# Reading a nanobody interface on an antitoxin domain

The target is an Xre/MbcA/ParS-like antitoxin domain protein from Alphaproteobacteria. The site is a helical surface with an arginine-rich loop beside it, and the binder is a nanobody. All structures here are predictions, and every outcome is computed from their interfaces, not measured.

Target sequence: MSIESTEVAKPQTRQFRRRVDKPRLTPDAAIRQGRVATLAWERLRDNDAVIAFLNTHADALGGRPLDVAISGEAGIAAVIAHLDATHPKG

Starting nanobody: QVQLVESGGGLVQAGDSLRLACAASGIKSILANWGWFRQAPGKEREYIARINVLLGSTYYADSVKGRYTISRDNAKNTAYLQMNSLKPEDTANYYCAAAKYSPDSDDEGGYDYWGQGTQVTVSS

Co-folded model of the target and the binder:
Amino acid sequence: MSIESTEVAKPQTRQFRRRVDKPRLTPDAAIRQGRVATLAWERLRDNDAVIAFLNTHADALGGRPLDVAISGEAGIAAVIAHLDATHPKG
Amino acid sequence: QVQLVESGGGLVQAGDSLRLACAASGIKSILANWGWFRQAPGKEREYIARINVLLGSTYYADSVKGRYTISRDNAKNTAYLQMNSLKPEDTANYYCAAAKYSPDSDDEGGYDYWGQGTQVTVSS
Repeated sequence: MSIESTEVAKPQTRQFRRRVDKPRLTPDAAIRQGRVATLAWERLRDNDAVIAFLNTHADALGGRPLDVAISGEAGIAAVIAHLDATHPKG
Repeated sequence: QVQLVESGGGLVQAGDSLRLACAASGIKSILANWGWFRQAPGKEREYIARINVLLGSTYYADSVKGRYTISRDNAKNTAYLQMNSLKPEDTANYYCAAAKYSPDSDDEGGYDYWGQGTQVTVSS
């Protein structure tokens, strides 16, 4: 098993936009973020609704759905179950 | 089929502004990442800007930082590139790209869909 790190730390440069100061996601977490967004879109069919749902803290999940989903496959399943419970199919 | 169509290119004078638009149709999922690339005559394609719509984060290449602004209209599935203080060296074919997943890649390999490009020509 390789333990070498291939990630190069981003230079500490002044940016005109503070959003670049957020931590980078690992490749697996970035993939899970995209997957949960796709699954949420399939149910909501509204981009703004998906963004709002994924970014709004949910007590039942213990955090933002987006953060819960990137923690693992169980997190994605929990987020989608929560979405189905709060946005049932008509 | 997801299709991206760029618009807003044209011939302008140095110092002018232009706004490019990239409209997506045939959407089967939210497109989390939107990027702009350009290719000047005789040069390799250059990555210039990106926005992630889930995080709201942006990135700009040093060559355009401070002059270009990427934005989006999520309801219209459209990304925009506002280009200010244009210079003759900004002359290029501009390409929009989008991805369903958000790989941590600053190159062409991270994008699933591509537009055919729109030409921007900046005369002195």

Numbering runs sequentially along each chain, with no antibody scheme. At the start, the binder's CDR1 lies against the target's Ala37 to Ile51 stretch, CDR2 meets target Gln33, Ala37 and Asn55, and CDR3 reaches target Gly34 and Arg24. Each mutant carries one or more swaps in the binder and is compared with the template, the best design so far.

## The helical face

The modeled complex suggests that S29R, versus the starting template, loosens binding. Ser29 in CDR1 rests against target Thr38, whereas arginine leans on target Trp41. The binder shifts: its Ile30 gains a backbone hydrogen bond to target Asn47 but leaves target Ala37, and its Asn77 loses a hydrogen bond to that same Asn47. The long side chain may unseat its neighbors.

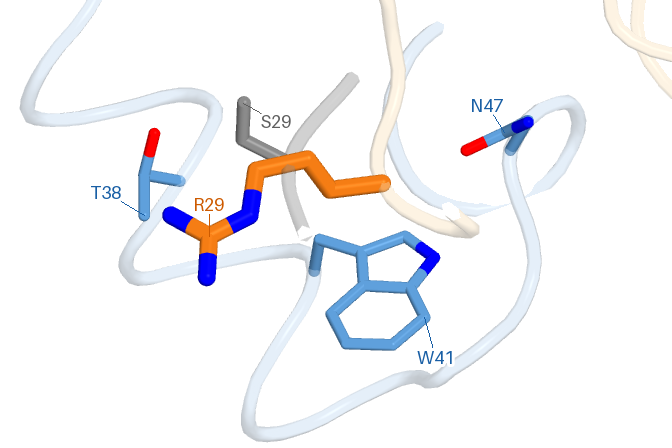
S29R near target Thr38, Trp41 and Asn47, with the old side chain gray, the new one orange and target residues blue. These views use one predicted model apiece and draw its polar contacts as dashes; only those that persist from model to model count as bonds in the text.

The predicted interaction between the target and the L54N mutant suffers badly. The binder's Leu54, in CDR2, sits against target Gln33 and Ala37 and forms a backbone hydrogen bond to target Asn55. With asparagine, the binder cannot be placed reliably. The two side chains are close in size, so the likely problem is a polar amide in a spot that suits hydrocarbon.

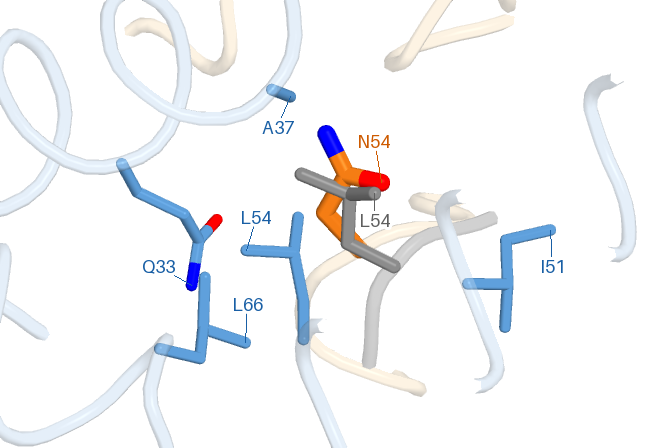
L54N with target Gln33, Ala37, Ile51, Leu54 and Leu66.

When I30T is introduced, the modeled complex is much weaker. Ile30 of CDR1 nestles among target Ala37, Trp41, Asn47, Val50 and Ile51, and the threonine mutant has no dependable docking. Threonine keeps the branched shape but is shorter and carries a hydroxyl, which probably leaves this mostly nonpolar patch underfilled.

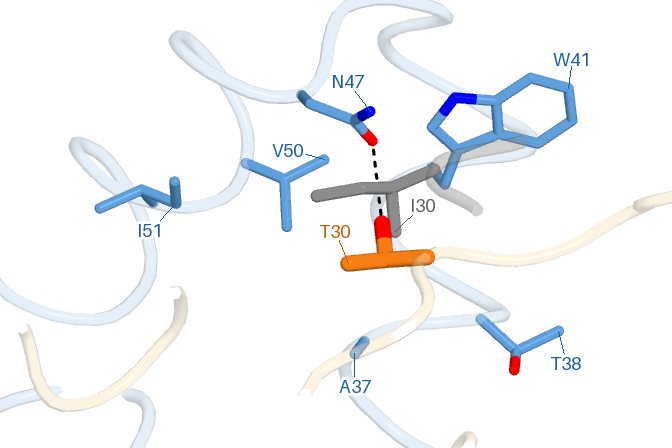
I30T among target Ala37, Thr38, Trp41, Asn47, Val50 and Ile51.

Predicted affinity following Y101F, with the template as reference, is about the same. Either CDR3 ring lies over target Gly34, where the lack of a side chain lets a flat group approach the helix. Binder Asn52 also gains a hydrogen bond to target Gln33. The tyrosine hydroxyl seems dispensable, but the template keeps it.

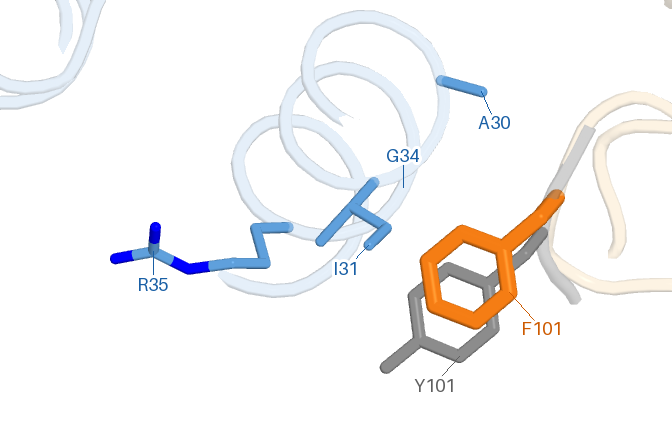
Y101F beside target Ala30, Ile31, Gly34 and Arg35.

Let's talk about N52A. It is predicted to hurt binding. Asn52 in CDR2 only grazes target Gln33, yet with alanine the binder's position becomes uncertain. So light a contact hardly explains the loss; the amide may help shape CDR2 or offer Gln33 an occasional hydrogen bond.

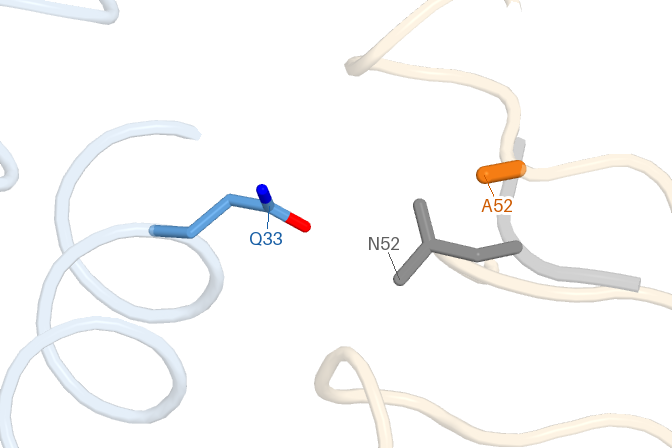
N52A near target Gln33.

Computed affinity following N52T turns out lower. Threonine gives up the light touch on target Gln33 and finds no lasting partner. The binder moves, bringing its own Leu54 against target Ile51, Leu54 and Leu66, without making up the loss. Taken with alanine, this suggests that the position needs asparagine's particular reach or geometry.

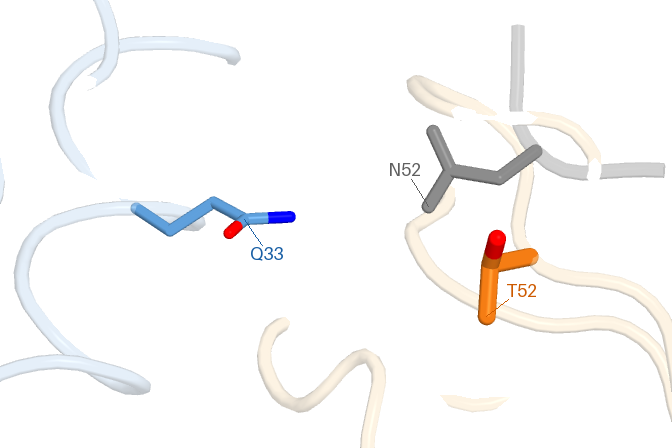
N52T near target Gln33.

## The arginine-rich loop and the neighboring helices

The modeled complex suggests that S57R tightens binding relative to the template. Ser57 in CDR2 has no consistent partner, while arginine reaches target Lys22. The binder repositions, and its Asn52 hydrogen-bonds to target Gln33. Since arginine and lysine are both positive, any direct benefit presumably comes from contact along their long side chains. S57R joins the template.

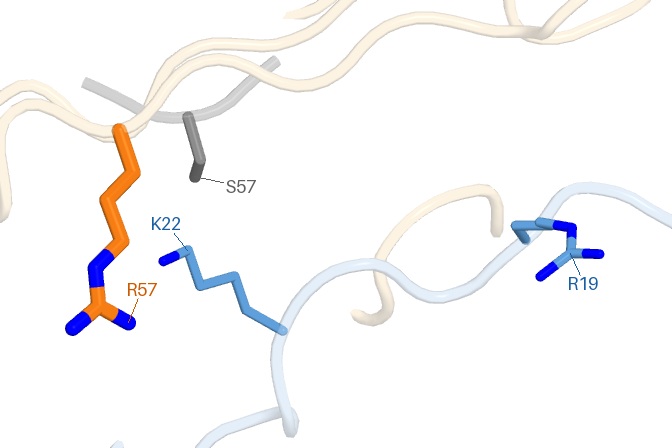
S57R with target Arg19 and Lys22.

The interaction between the target and the V53L+S105Y mutant suffers greatly in the prediction. In CDR2, leucine presses on target Ile51, which valine only brushed. In CDR3, tyrosine retains serine's faint contact with target Arg24 and skims target Ala30. As the binder shifts, its Asn52 loses the bond to target Gln33, and its Asn74 moves off target Ile51 against target Asn47. Added bulk may displace the binder, though neither swap can be blamed alone.

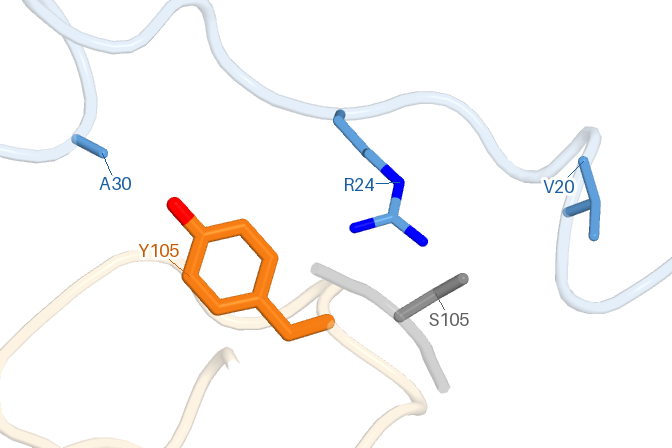
The S105Y swap with target Val20, Arg24 and Ala30.

When L54T+Y101I is introduced, the predicted complex is far weaker. The swaps replace the leucine against target Gln33 and Ala37 and the ring over target Gly34, and no trustworthy arrangement emerges. A polar residue at binder position 54 echoes L54N, but losing the ring could matter too.

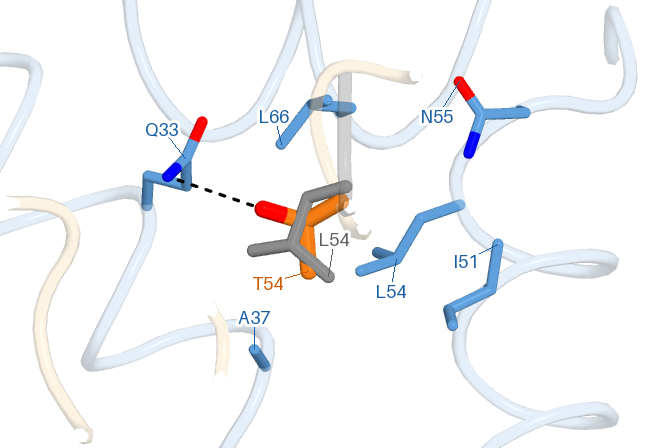
The L54T swap with target Gln33, Ala37, Ile51, Leu54, Asn55 and Leu66.

Expected affinity following S105G is roughly maintained. Glycine, like serine, just skims target Arg24, while a shift brings binder Ile30 against target Trp41. The serine side chain apparently contributes little, and the template is unchanged.

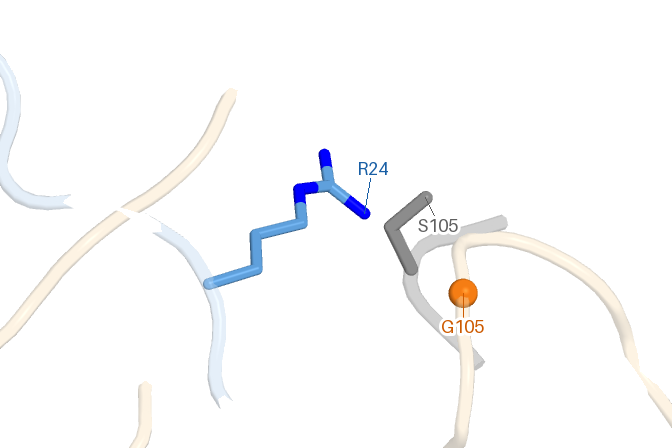
S105G near target Arg24.

Let's talk about T58E+D104E. In the model, the pair helps binding. Thr58 in CDR2 has no regular contact, and glutamate lightly touches target Glu4 and Thr6. In CDR3, Asp104 lies against target Arg24 in a salt bridge, whereas Glu104 merely brushes target Arg24 and Leu25. The swapped side chains thus explain little. The gain may come from the accompanying shift, in which binder Arg57 hydrogen-bonds to the backbone of target Pro23 and binder Pro103 meets target Pro27. Both swaps enter the template, with the credit undivided.

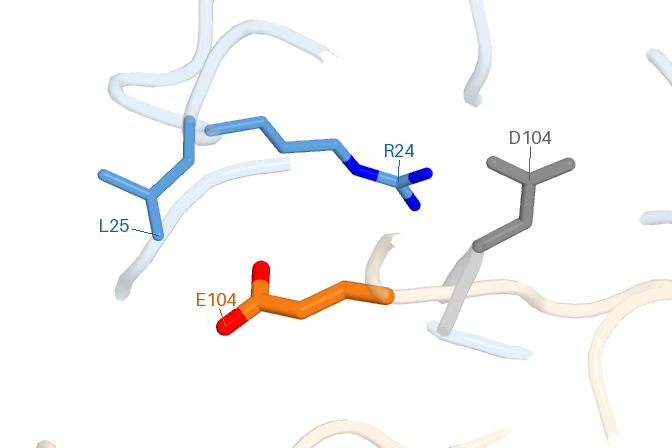
The D104E swap with target Arg24 and Leu25.

Predicted affinity following Y101V+S102M turns out much lower. Tyr101 now spans target Gly34 and Arg35, but valine reaches only Gly34. Methionine firms up serine's slight contact with target Ala30. The binder moves, gaining contacts with target Ile51 and Lys22 while losing those from its Asn52 to target Gln33 and its Pro103 to target Pro27. Removing the ring is a plausible cause, although methionine may share responsibility.

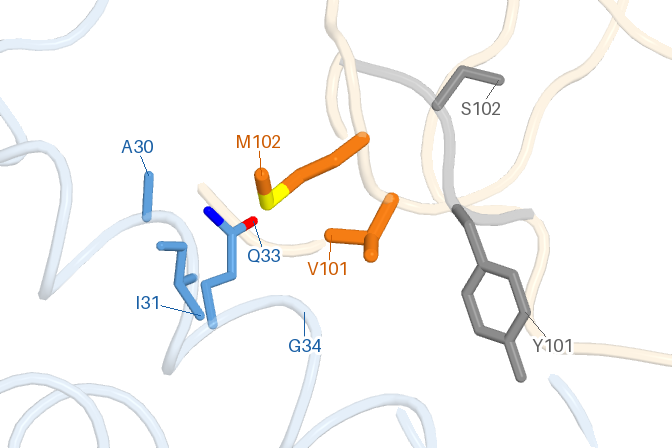
Y101V+S102M with target Ala30, Ile31, Gln33 and Gly34.

The modeled complex suggests that L55D, versus the template, tightens binding. Leu55 in CDR2 rests on target Leu25 and Leu66. Aspartate instead forms a hydrogen bond to target Gln33 and a backbone hydrogen bond with target Arg19. The binder settles differently: its Ile30, Val53 and Arg57 engage target Trp41, Ile51 and Lys22, respectively, while CDR3 releases target Arg35 and Pro27. A short acidic side chain plausibly suits the edge of a positive loop, where polar partners are available. L55D is carried forward.

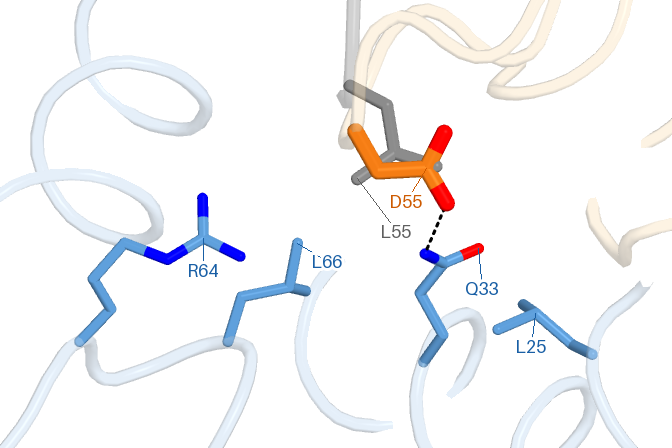
L55D with target Leu25, Gln33, Arg64 and Leu66.

## Around the helices, from Ala30 to Asn55

The predicted interaction between the target and the S29T mutant is essentially unaffected. In this template Ser29 only grazes target Thr38 and Trp41, and threonine does likewise. The extra methyl group seems to find nothing to fill, and serine stays.

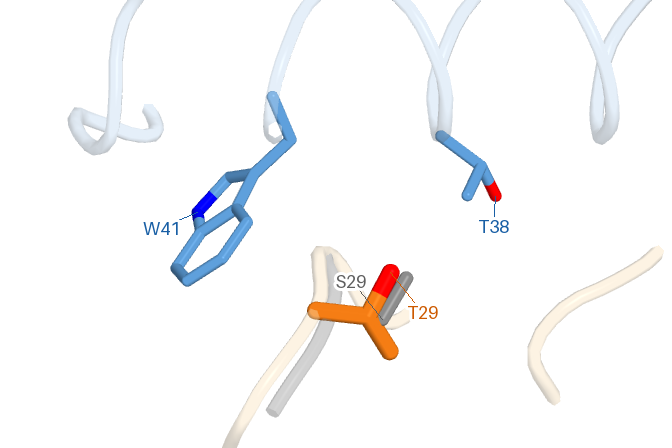
S29T beside target Thr38 and Trp41.

When S29N is introduced, the modeled complex is little different. Asparagine replaces those faint contacts with a firmer one to target Trp41. Binder Arg57 gains target Leu25, while binder Tyr60 loses target Val20. Arginine also reached Trp41, so touching that ring from here appears to offer no advantage in itself. The template stands.

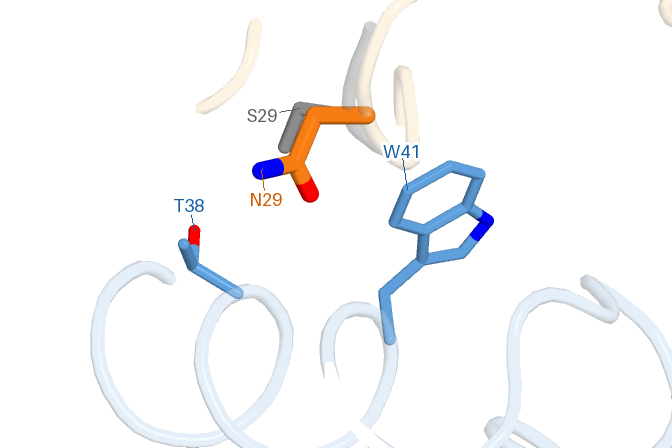
S29N beside target Thr38 and Trp41.

Computed affinity following S102G holds about level. Serine skims target Leu25, Ala30 and Gln33, and glycine skims target Ala30 and Ile31. Binder Tyr101 gains target Arg35, and binder Pro103 gains target Pro27 and Ile31. Meanwhile binder Val53 leaves target Ile51, and binder Glu104 leaves target Pro27. These exchanges may cancel out, and the swap is not kept.

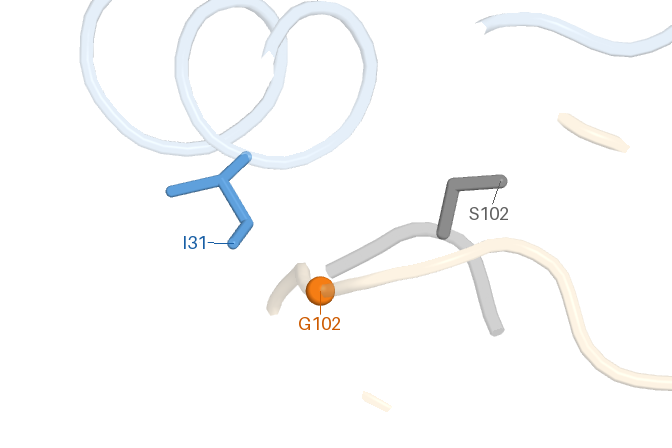
S102G near target Ile31.

Let's talk about V53M. It is expected to hurt binding. Val53 sits snugly against target Ile51, which the longer methionine scarcely reaches. Binder Tyr59 and Tyr60 also lose target Arg24 and Val20, respectively. Compact valine may seat CDR2 better, a reading consistent with the earlier mutant that contained V53L.

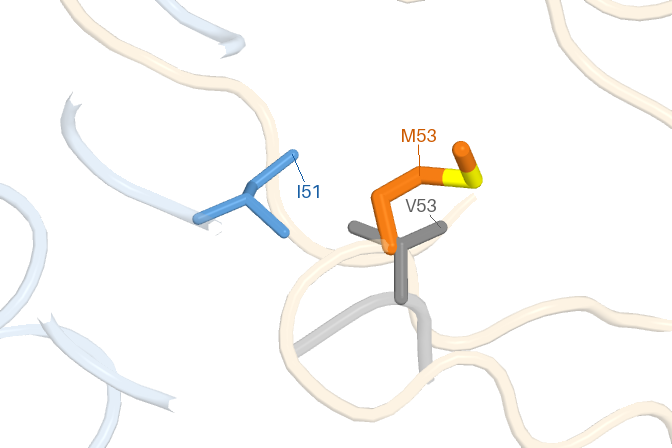
V53M beside target Ile51.

Modeled affinity following L54Y+G56E turns out far lower. The template's Leu54 lies against target Gln33 and Ala37, and its Gly56 brushes target Arg19; the mutant finds no credible placement. Tyrosine may be too bulky, or glutamate may restrict a turn that needs glycine's flexibility. This pair cannot separate the two possibilities.

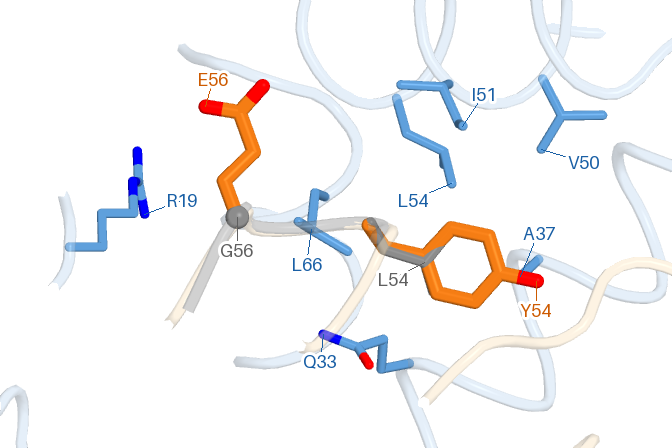
L54Y+G56E with target Arg19, Gln33, Ala37, Val50, Ile51, Leu54 and Leu66.

The modeled complex suggests that L54I leaves binding about where the template has it. Isoleucine preserves the contacts with target Gln33 and Ala37 and the backbone hydrogen bond to target Asn55, and also reaches target Leu66. Size and nonpolar character seem to count for more than the branch point. Leucine remains.

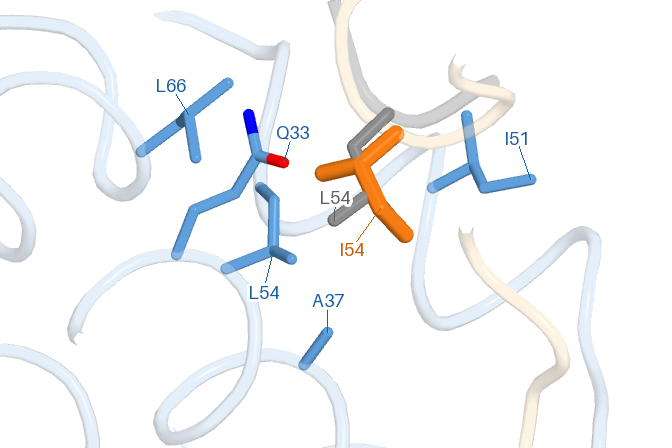
L54I with target Gln33, Ala37, Ile51, Leu54 and Leu66.

## The whole interface

The best design carries L55D+S57R+T58E+D104E. Its predicted binding is far better than that of the starting nanobody, and its interface is modeled with confidence.

Final nanobody: QVQLVESGGGLVQAGDSLRLACAASGIKSILANWGWFRQAPGKEREYIARINVLDGREYYADSVKGRYTISRDNAKNTAYLQMNSLKPEDTANYYCAAAKYSPESDDEGGYDYWGQGTQVTVSS

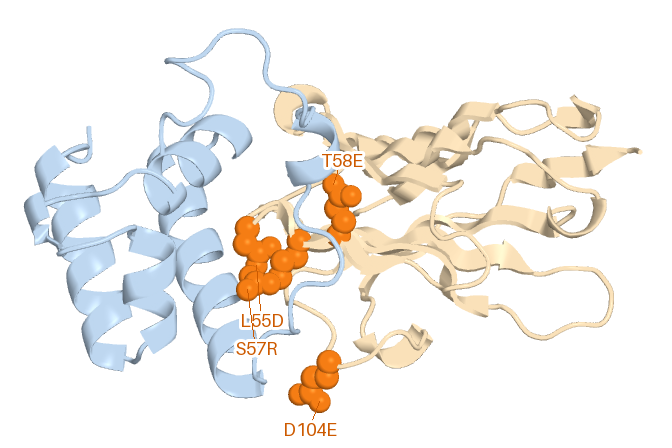
The final complex, with the target pale blue, the binder pale orange and the side chains that differ from the start as orange spheres.

On the target's helices, the predictions favor medium-sized nonpolar side chains: isoleucine at binder position 30 beside target Trp41, valine at 53 against target Ile51, and leucine or isoleucine at 54 against target Ala37. Tyrosine or phenylalanine at binder position 101 covers target Gly34. Binder Asn52 and Asp55 supply hydrogen bonds to target Gln33, while framework Asn74 and Asn77 bond to target Asn47.

Along the target's loop, they favor the reach of binder Arg57 to target Lys22 and Pro23, and the Glu58 and Glu104 pair. In the final model, binder Glu58 pairs backbone to backbone with target Arg19 and Asp21. Binder Lys65 and Asp106 form salt bridges with target Asp21 and Arg24, respectively, though neither position is varied here.

The predictions allow small side chains at binder positions 29, 102 and 105. They disfavor arginine at 29, threonine at 30, alanine or threonine at 52, methionine at 53 and asparagine at 54. Losing the ring at 101, placing threonine or tyrosine at 54, and adding bulk at 56, 102 or 105 also look unfavorable, but that evidence comes only from paired swaps.